# Editing a minibinder against a Thiothrix DUF4279 protein

The target is the DUF4279 domain-containing protein from Thiothrix.

Target sequence: MKIHPYLNTDLDLVAGRDLTLLVRALEASGLYSLHAGVGDDGNWYATLEVNEVADEALHLHQPELTIVVILDAIEALDASARAIWDACTTKTLDIGYQCGGLRSRNGLTNPTLTRLTALGMDVTISLYPCEPDNIAESVPQPL

Starting binder sequence: EPRVRVETRERARELAAGYVPRDKVRFRAPNGRRFRVPPLDRSDGTVLVRAFPLDGPGDDSPVAVAISDRSLDPEAVRALLESPAFRELVR

The two are predicted to dock like this:
Amino acid sequence: MKIHPYLNTDLDLVAGRDLTLLVRALEASGLYSLHAGVGDDGNWYATLEVNEVADEALHLHQPELTIVVILDAIEALDASARAIWDACTTKTLDIGYQCGGLRSRNGLTNPTLTRLTALGMDVTISLYPCEPDNIAESVPQPL
Amino acid sequence: EPRVRVETRERARELAAGYVPRDKVRFRAPNGRRFRVPPLDRSDGTVLVRAFPLDGPGDDSPVAVAISDRSLDPEAVRALLESPAFRELVR
Repeated sequence: MKIHPYLNTDLDLVAGRDLTLLVRALEASGLYSLHAGVGDDGNWYATLEVNEVADEALHLHQPELTIVVILDAIEALDASARAIWDACTTKTLDIGYQCGGLRSRNGLTNPTLTRLTALGMDVTISLYPCEPDNIAESVPQPL
Repeated sequence: EPRVRVETRERARELAAGYVPRDKVRFRAPNGRRFRVPPLDRSDGTVLVRAFPLDGPGDDSPVAVAISDRSLDPEAVRALLESPAFRELVR
């Protein structure tokens, strides 16, 4: 069975200040937070994603479509939330793929790259192994 | 020894208080469901692992949660994914 290799795209944030107002503003714009809080190292962390259920076919195959939704949410921030965004020490899109499925070619267009740069964002690609190291073969039999 | 149990997303967020994200593990299970498993660390060496389904409804989706002592390293996250409770969750 062939499966599309794209998994999802996360927005990862780290700051030296409280992220609560920023996270709530992003949630009000349709993002969903998986984690938001202060670590015992004193840094504030947040991980957000797009709820892709409503448009699954498009978002599951094209990271740029998910990225545009995230960019729209960030660009809609009011001044107080934007000040917190600007203070983040990490502003990263983490694009996840799993090998072993269908061929995948994903790119980011120049307009998207321009928006990312304007917002001070980084892009990371996380590529997970297809079979022997990861999933079906590493799962033990139930007893 | 880590013990895996199933929690609500709200409870999983409460359990994560004070933890620092350290890594991400993402995969597609054999049944086609997608999962995210971010390990979280505390300064005392405790590790919290939460497995989130990516294709489930928001706060209503169940989450597998395990807490382990300081001996757990990043590759041991995969051993937690092999646990019986997590296997029931991905079925």

Every complex here is modelled, and every binding outcome is predicted from those models rather than measured.

## Round 1: L72P, P74R and R87K

The binder's L72 and P74 lie in a loop and R87 in helix 3, none in steady contact with the target. The variant's predicted affinity sinks far below that of the starting design, our first template. No reliable docking emerges, and the contacts don't explain why. Moving prolines might disturb the fold, but no edit can be singled out.

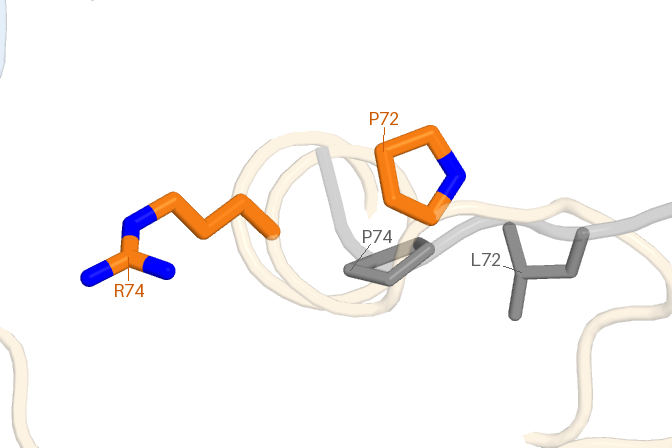
P74R and L72P on the earlier pose, with old side chains gray, new ones orange and target residues, when near enough to draw, blue. Here and below, any dashes link polar atoms that lie close in one sampled model; only those that persist from model to model count as bonds in the text.

## Round 2: R26M

R26, on binder strand 2, forms salt bridges with target D10 and D94, hydrogen-bonds to N8, S126, Y128 and the D94 backbone, and rests against Y128. With R26M introduced, computed affinity falls steeply. The binder no longer finds a convincing position, probably because methionine keeps much of arginine's reach but has neither its charge nor its hydrogen-bond donors.

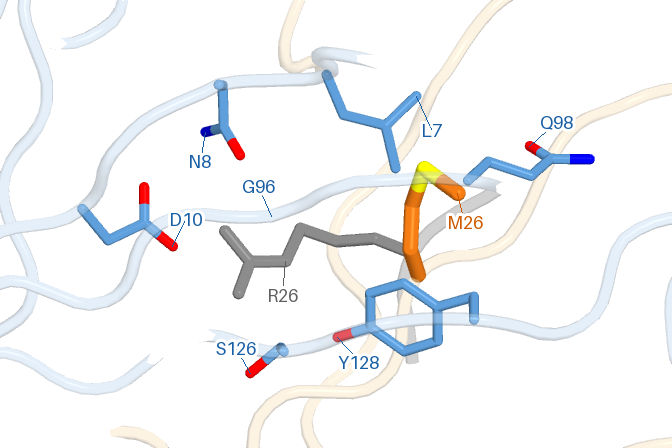
R26M overlaid on the earlier pose, among target N8, D10, S126 and Y128.

## Round 3: R34E

On strand 3, the binder's R34 hydrogen-bonds to the backbone of target L7 and lies against L7 and L60. The R34E variant shows far poorer predicted binding. Its placement becomes uncertain. A glutamate side chain cannot donate that hydrogen bond, and this acidic face of the target may repel it.

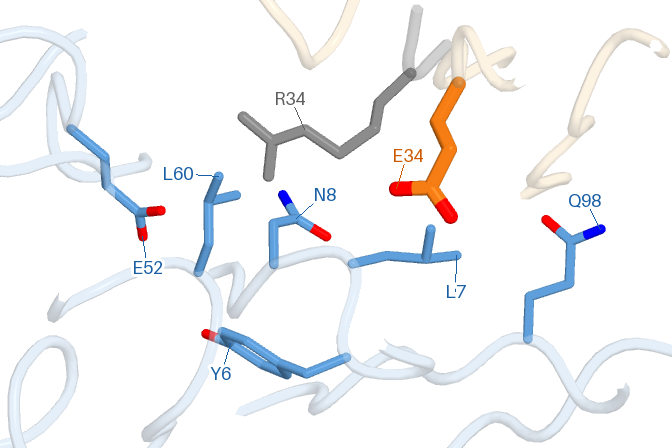
R34E overlaid on the earlier pose, near target L7, E52 and L60.

## Round 4: R36Y

Further along that strand, R36 pairs with target D10 and E49 and leans on L34. The computed binding call for R36Y is a heavy loss. No well-defined complex forms in the model. Tyrosine could cover a leucine but cannot balance carboxylates, so the missing charge is the likely cause.

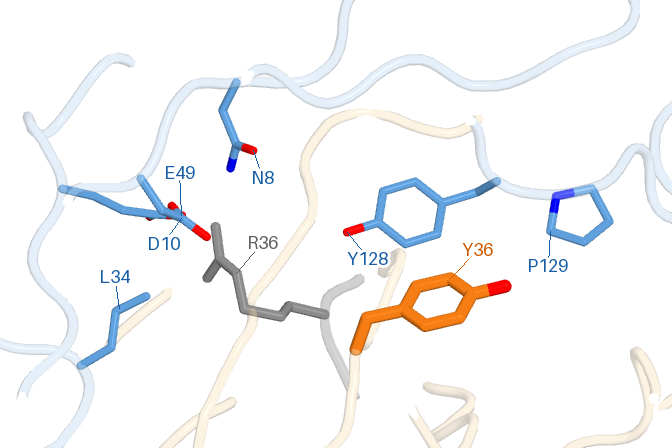
R36Y beside target D10, L34 and E49.

## Round 5: Y19N

The binder's loop residue Y19 only grazes target H35, V38 and G39. Per the predictions, Y19N appears to compromise binding severely. The variant has no dependable pose, which such light contacts hardly explain. Perhaps the ring supports its own loop, where neighbouring G18 bonds to the backbone of target V38 and D40.

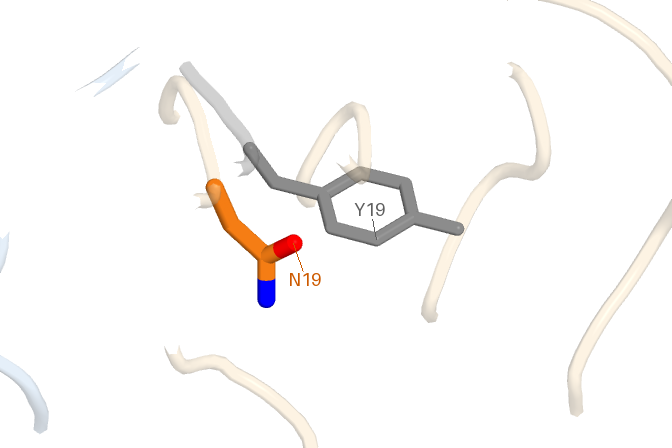
Y19N, with no target residue near enough to draw.

## Round 6: K24R, R34P and F52S

The binder's loop residue K24 forms salt bridges with target D10, D12 and D94. Binder R34 contacts target L7 and L60, while F52, on strand 4, covers target L34. The variant's modelled affinity drops below the template's.

R24 keeps the salt bridges, but P34 merely brushes target L7 and S52 makes no lasting contact. Those losses, or a proline within a strand, could be responsible, though the edits aren't separated.

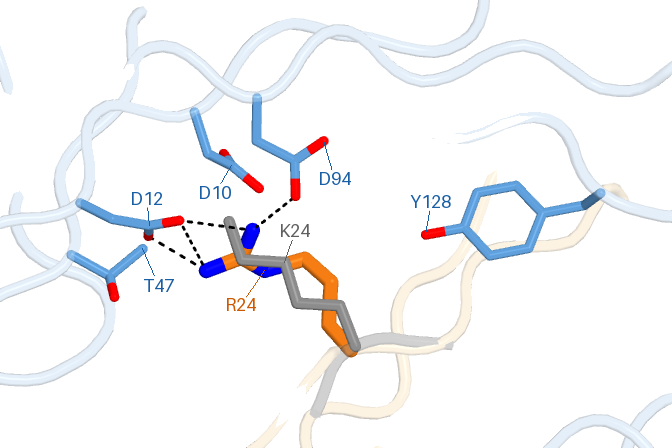
K24R among target D10, D12, D94 and Y128.

## Round 7: R9E

R9, in binder helix 1, lies against target Y32 and hydrogen-bonds to it. With R9E introduced, predicted affinity falls. E9 still bonds to the tyrosine but loses the packing. Binder D60 picks up contacts there, while binder R13 loses its bond to target Y32 and binder R36 its bridge to target D10. The charge reversal seems to unsettle contacts beyond its own site.

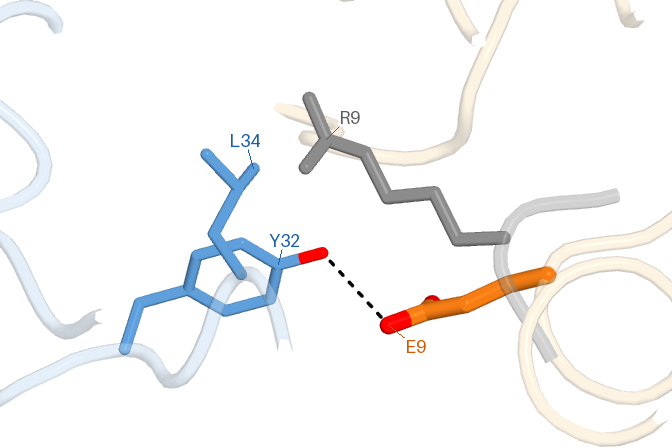
R9E next to target Y32 and L34.

## Round 8: P38L

The template is still the starting design, whose P38, on strand 3, has no steady target partner. The P38L variant shows better predicted binding and becomes the template.

L38 only skims target H35, but binder V25 now meets target Y128, binder P39 meets target V139, and binder R78 pairs with target E137. Binder R26 gives up its bond to target S126. The benefit may be indirect, since replacing proline restores a backbone NH and could let the strand settle differently.

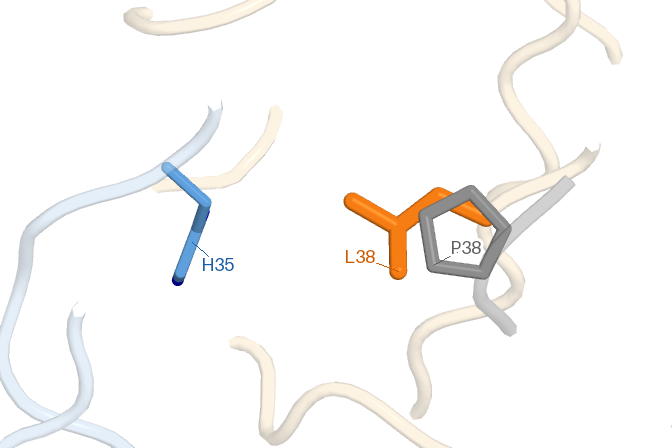
P38L beside target H35.

## Round 9: D23N

The binder's loop residue D23 rests on target P140. The predicted binding call for D23N is no change, so the template stays. Asparagine makes the same contact, suggesting that shape matters more than charge here.

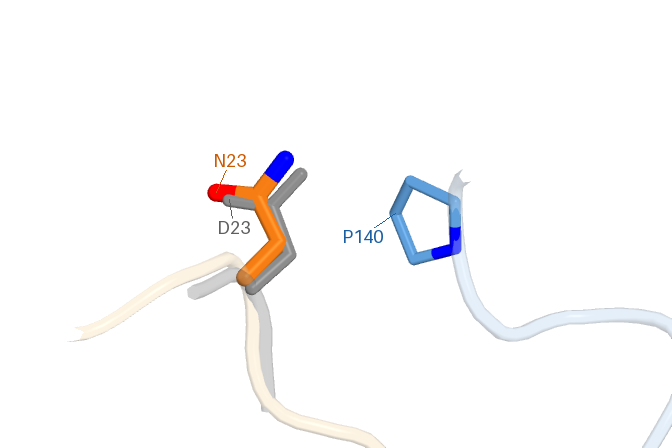
D23N against target P140.

## Round 10: S71L

S71, in a binder loop, just reaches target P142. In the models, S71L appears neutral for binding and is not kept. Leucine touches that proline just as lightly, and binder P74 gains contact with target Q141. These small changes at the target's tail apparently count for little.

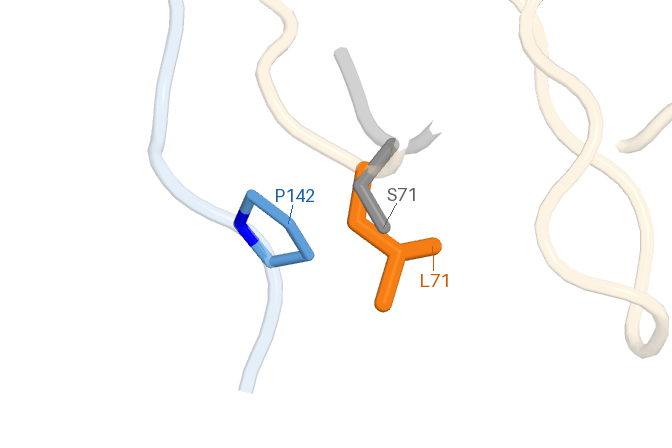
S71L near target P142.

## Round 11: R28N, R42H and L72K

R28, on binder strand 2, lies against target I3 and L7, bonds to the backbone of H4 and Y6, and uses its own backbone to bond to Q98. Binder R42, on strand 3, grazes target D40, and binder L72 now sits on target V139. The variant's expected affinity sinks below the template's.

The binder shifts, with N28 bonding to target Q98, H42 bonding to target D40, and K72 left without a partner. The new polar contacts probably fail to repay the lost packing and backbone bonds, but each edit's share is unknown.

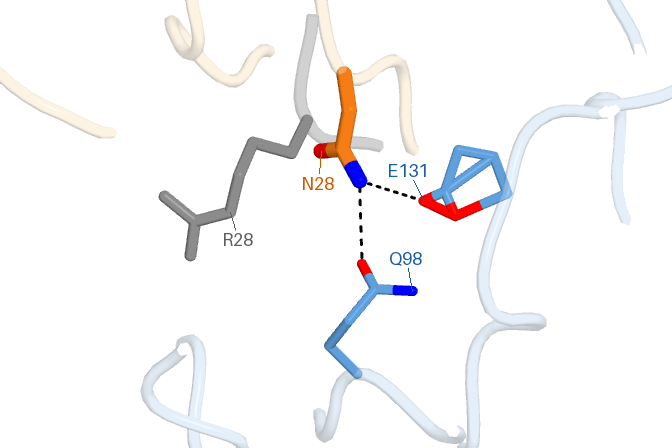
R28N near target Q98 and E131, with the old binder laid onto the new pose.

## Round 12: V25A, F52I and L72P

V25, on binder strand 2, nestles among target Y128, I135, S138 and V139. Binder F52 and L72 cover target L34 and V139 respectively. With these edits introduced, computed affinity holds steady, and the template stays.

A25 and I52 keep only glancing contacts, and P72 has no steady one, so this packing seems dispensable. L72P is tolerated in this setting, which cautions against blaming it alone for round 1.

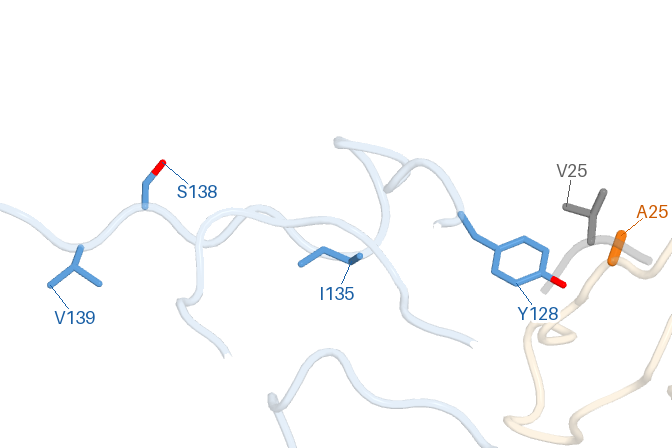
V25A among target Y128, I135, S138 and V139.

## Round 13: R42L

The binder's R42 makes only fleeting contact with target D40. The R42L variant shows much poorer modelled binding. Leucine finds no partner, binder G18 and S43 lose backbone hydrogen bonds to target D40, and binder V20 leaves target D41. A polar residue at position 42 may help seat this acidic target loop, which would fit the milder loss in the variant carrying histidine.

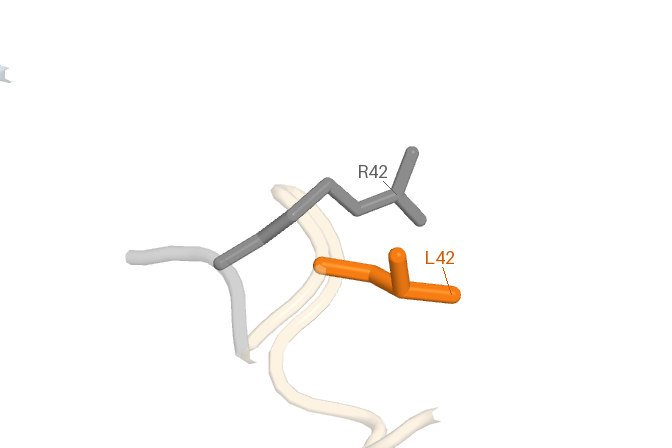
R42L with the old binder laid onto the new pose and no target residue close enough to draw.

## Round 14: G58F

G58, in a binder loop, lightly touches target Y32. The computed binding call for G58F is no change, and glycine is retained. The new ring lies against target Y32 and N51, but any benefit may be offset by losing glycine's backbone freedom.

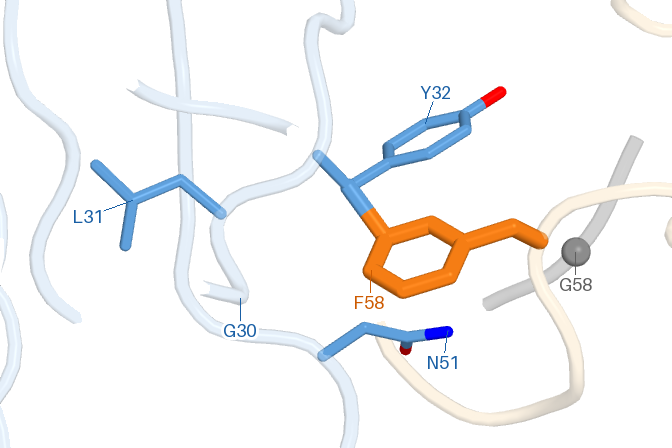
G58F beside target Y32 and N51.

## Round 15: L81M

L81, in binder helix 2, brushes target I135. By prediction, L81M appears neutral for binding and is not carried forward. Methionine sits more fully on that isoleucine while binder R28 loses contact with target I3, possibly an even trade.

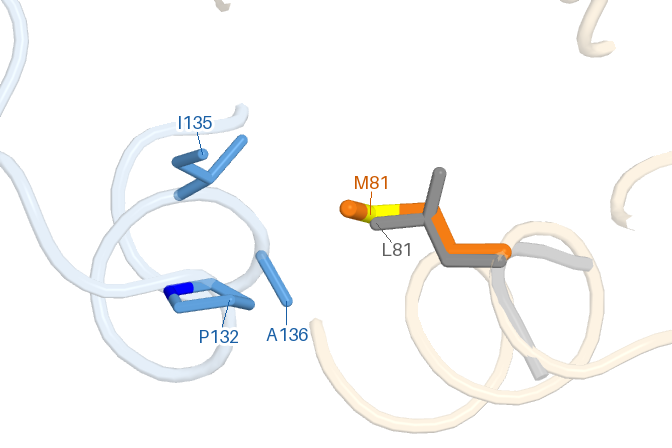
L81M near target P132, I135 and A136.

## Round 16: R28I, R42N and R78S

Binder R28 holds the target's N-terminal stretch and Q98, and binder R42 grazes target D40. R78, in binder helix 2, rests on target A136 and pairs with E137. The variant's predicted affinity falls below the template's.

The pose moves: I28 retains only target I3, N42 still just reaches D40, and S78 has no steady contact. Removing arginines probably costs both specific bonds and attraction to an acidic surface, although no edit is isolated.

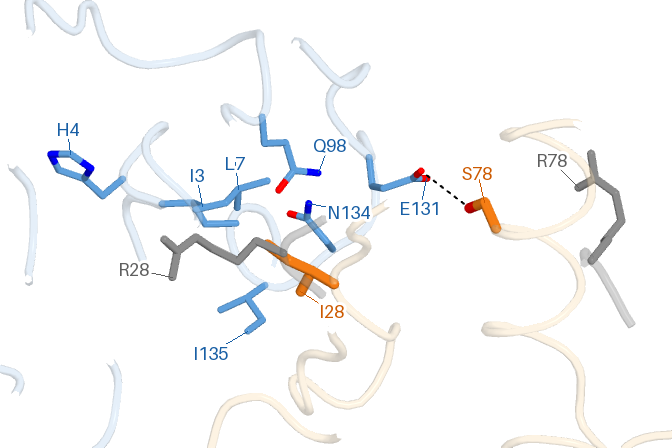
R28I and R78S with target I3, L7, Q98 and I135.

## Round 17: L72F

The binder's loop residue L72 lies against target V139. With L72F introduced, modelled affinity rises, and this variant becomes the template. Phenylalanine settles on target P142 instead. Aromatic rings sit well against proline, which may supply a more useful contact than the leucine's, whose loss was tolerated in round 12.

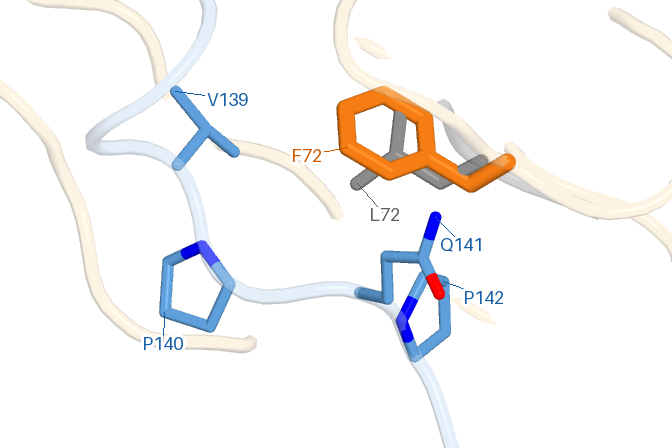
L72F alongside target V139, P140, Q141 and P142.

## Round 18: F52I, L54R and P57A

Binder F52 covers target L34. In the following binder loop, L54 lies on target L7 and N8, and P57 skims target N51 and V53. The variant shows better predicted binding, and all its edits are kept.

The binder shifts, and R54 forms salt bridges with target E49 and D55, bonds to the V50 backbone and lies along E52. Binder I52 and A57 touch the target only lightly. The arginine's new acidic partners are a plausible explanation, but its effect can't be separated from the other edits.

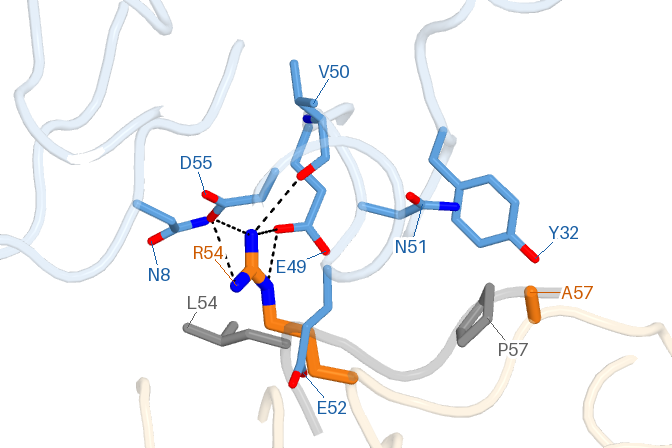
L54R and P57A with target Y32, E49, V50, E52 and D55.

## The design with P38L, F52I, L54R, P57A and L72F

The round 18 design is the best overall, with a confidently modelled interface and predicted binding far better than the start's.

Final binder sequence: EPRVRVETRERARELAAGYVPRDKVRFRAPNGRRFRVLPLDRSDGTVLVRAIPRDGAGDDSPVAVAISDRSFDPEAVRALLESPAFRELVR

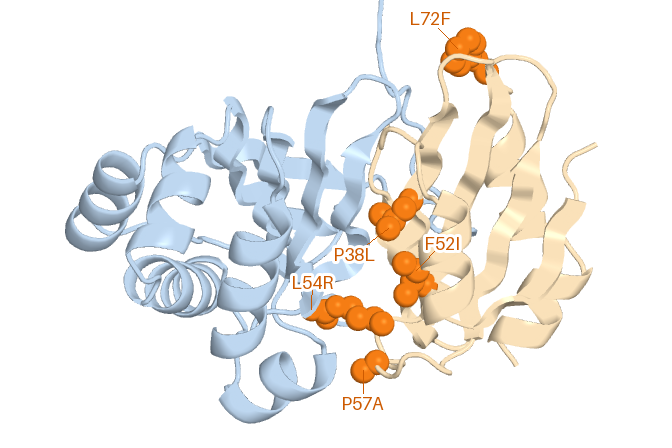
The whole final complex, with the target pale blue, the binder pale orange and side chains that differ from the start as orange spheres.

## What this target wants from a binder

The predictions favor long, positively charged side chains facing the target's acids. Binder K24 and R26 serve the cluster of target D10, D12 and D94, binder R36 bridges target D10 and E49, and binder R54 reaches target E49 and D55. In the final pose, binder R34 pairs with target E52. The single replacements at 26, 34 and 36 make the strongest case for arginine.

The models also favor preserving the hold on the target's V38 to D41 segment through binder G18, V20 and S43. Tyrosine at binder position 19 and arginine at 42 are worth keeping despite their faint contacts, as is arginine at 9 against target Y32. Leucine is preferred to proline at binder position 38, where it ends up on target L34, and phenylalanine to leucine at 72.

The predictions argue against acidic residues at binder positions 9 and 34, leucine at 42, and stripping arginines from the interface. Extra hydrophobic bulk at 58 or 71, or methionine at 81, brings no expected gain.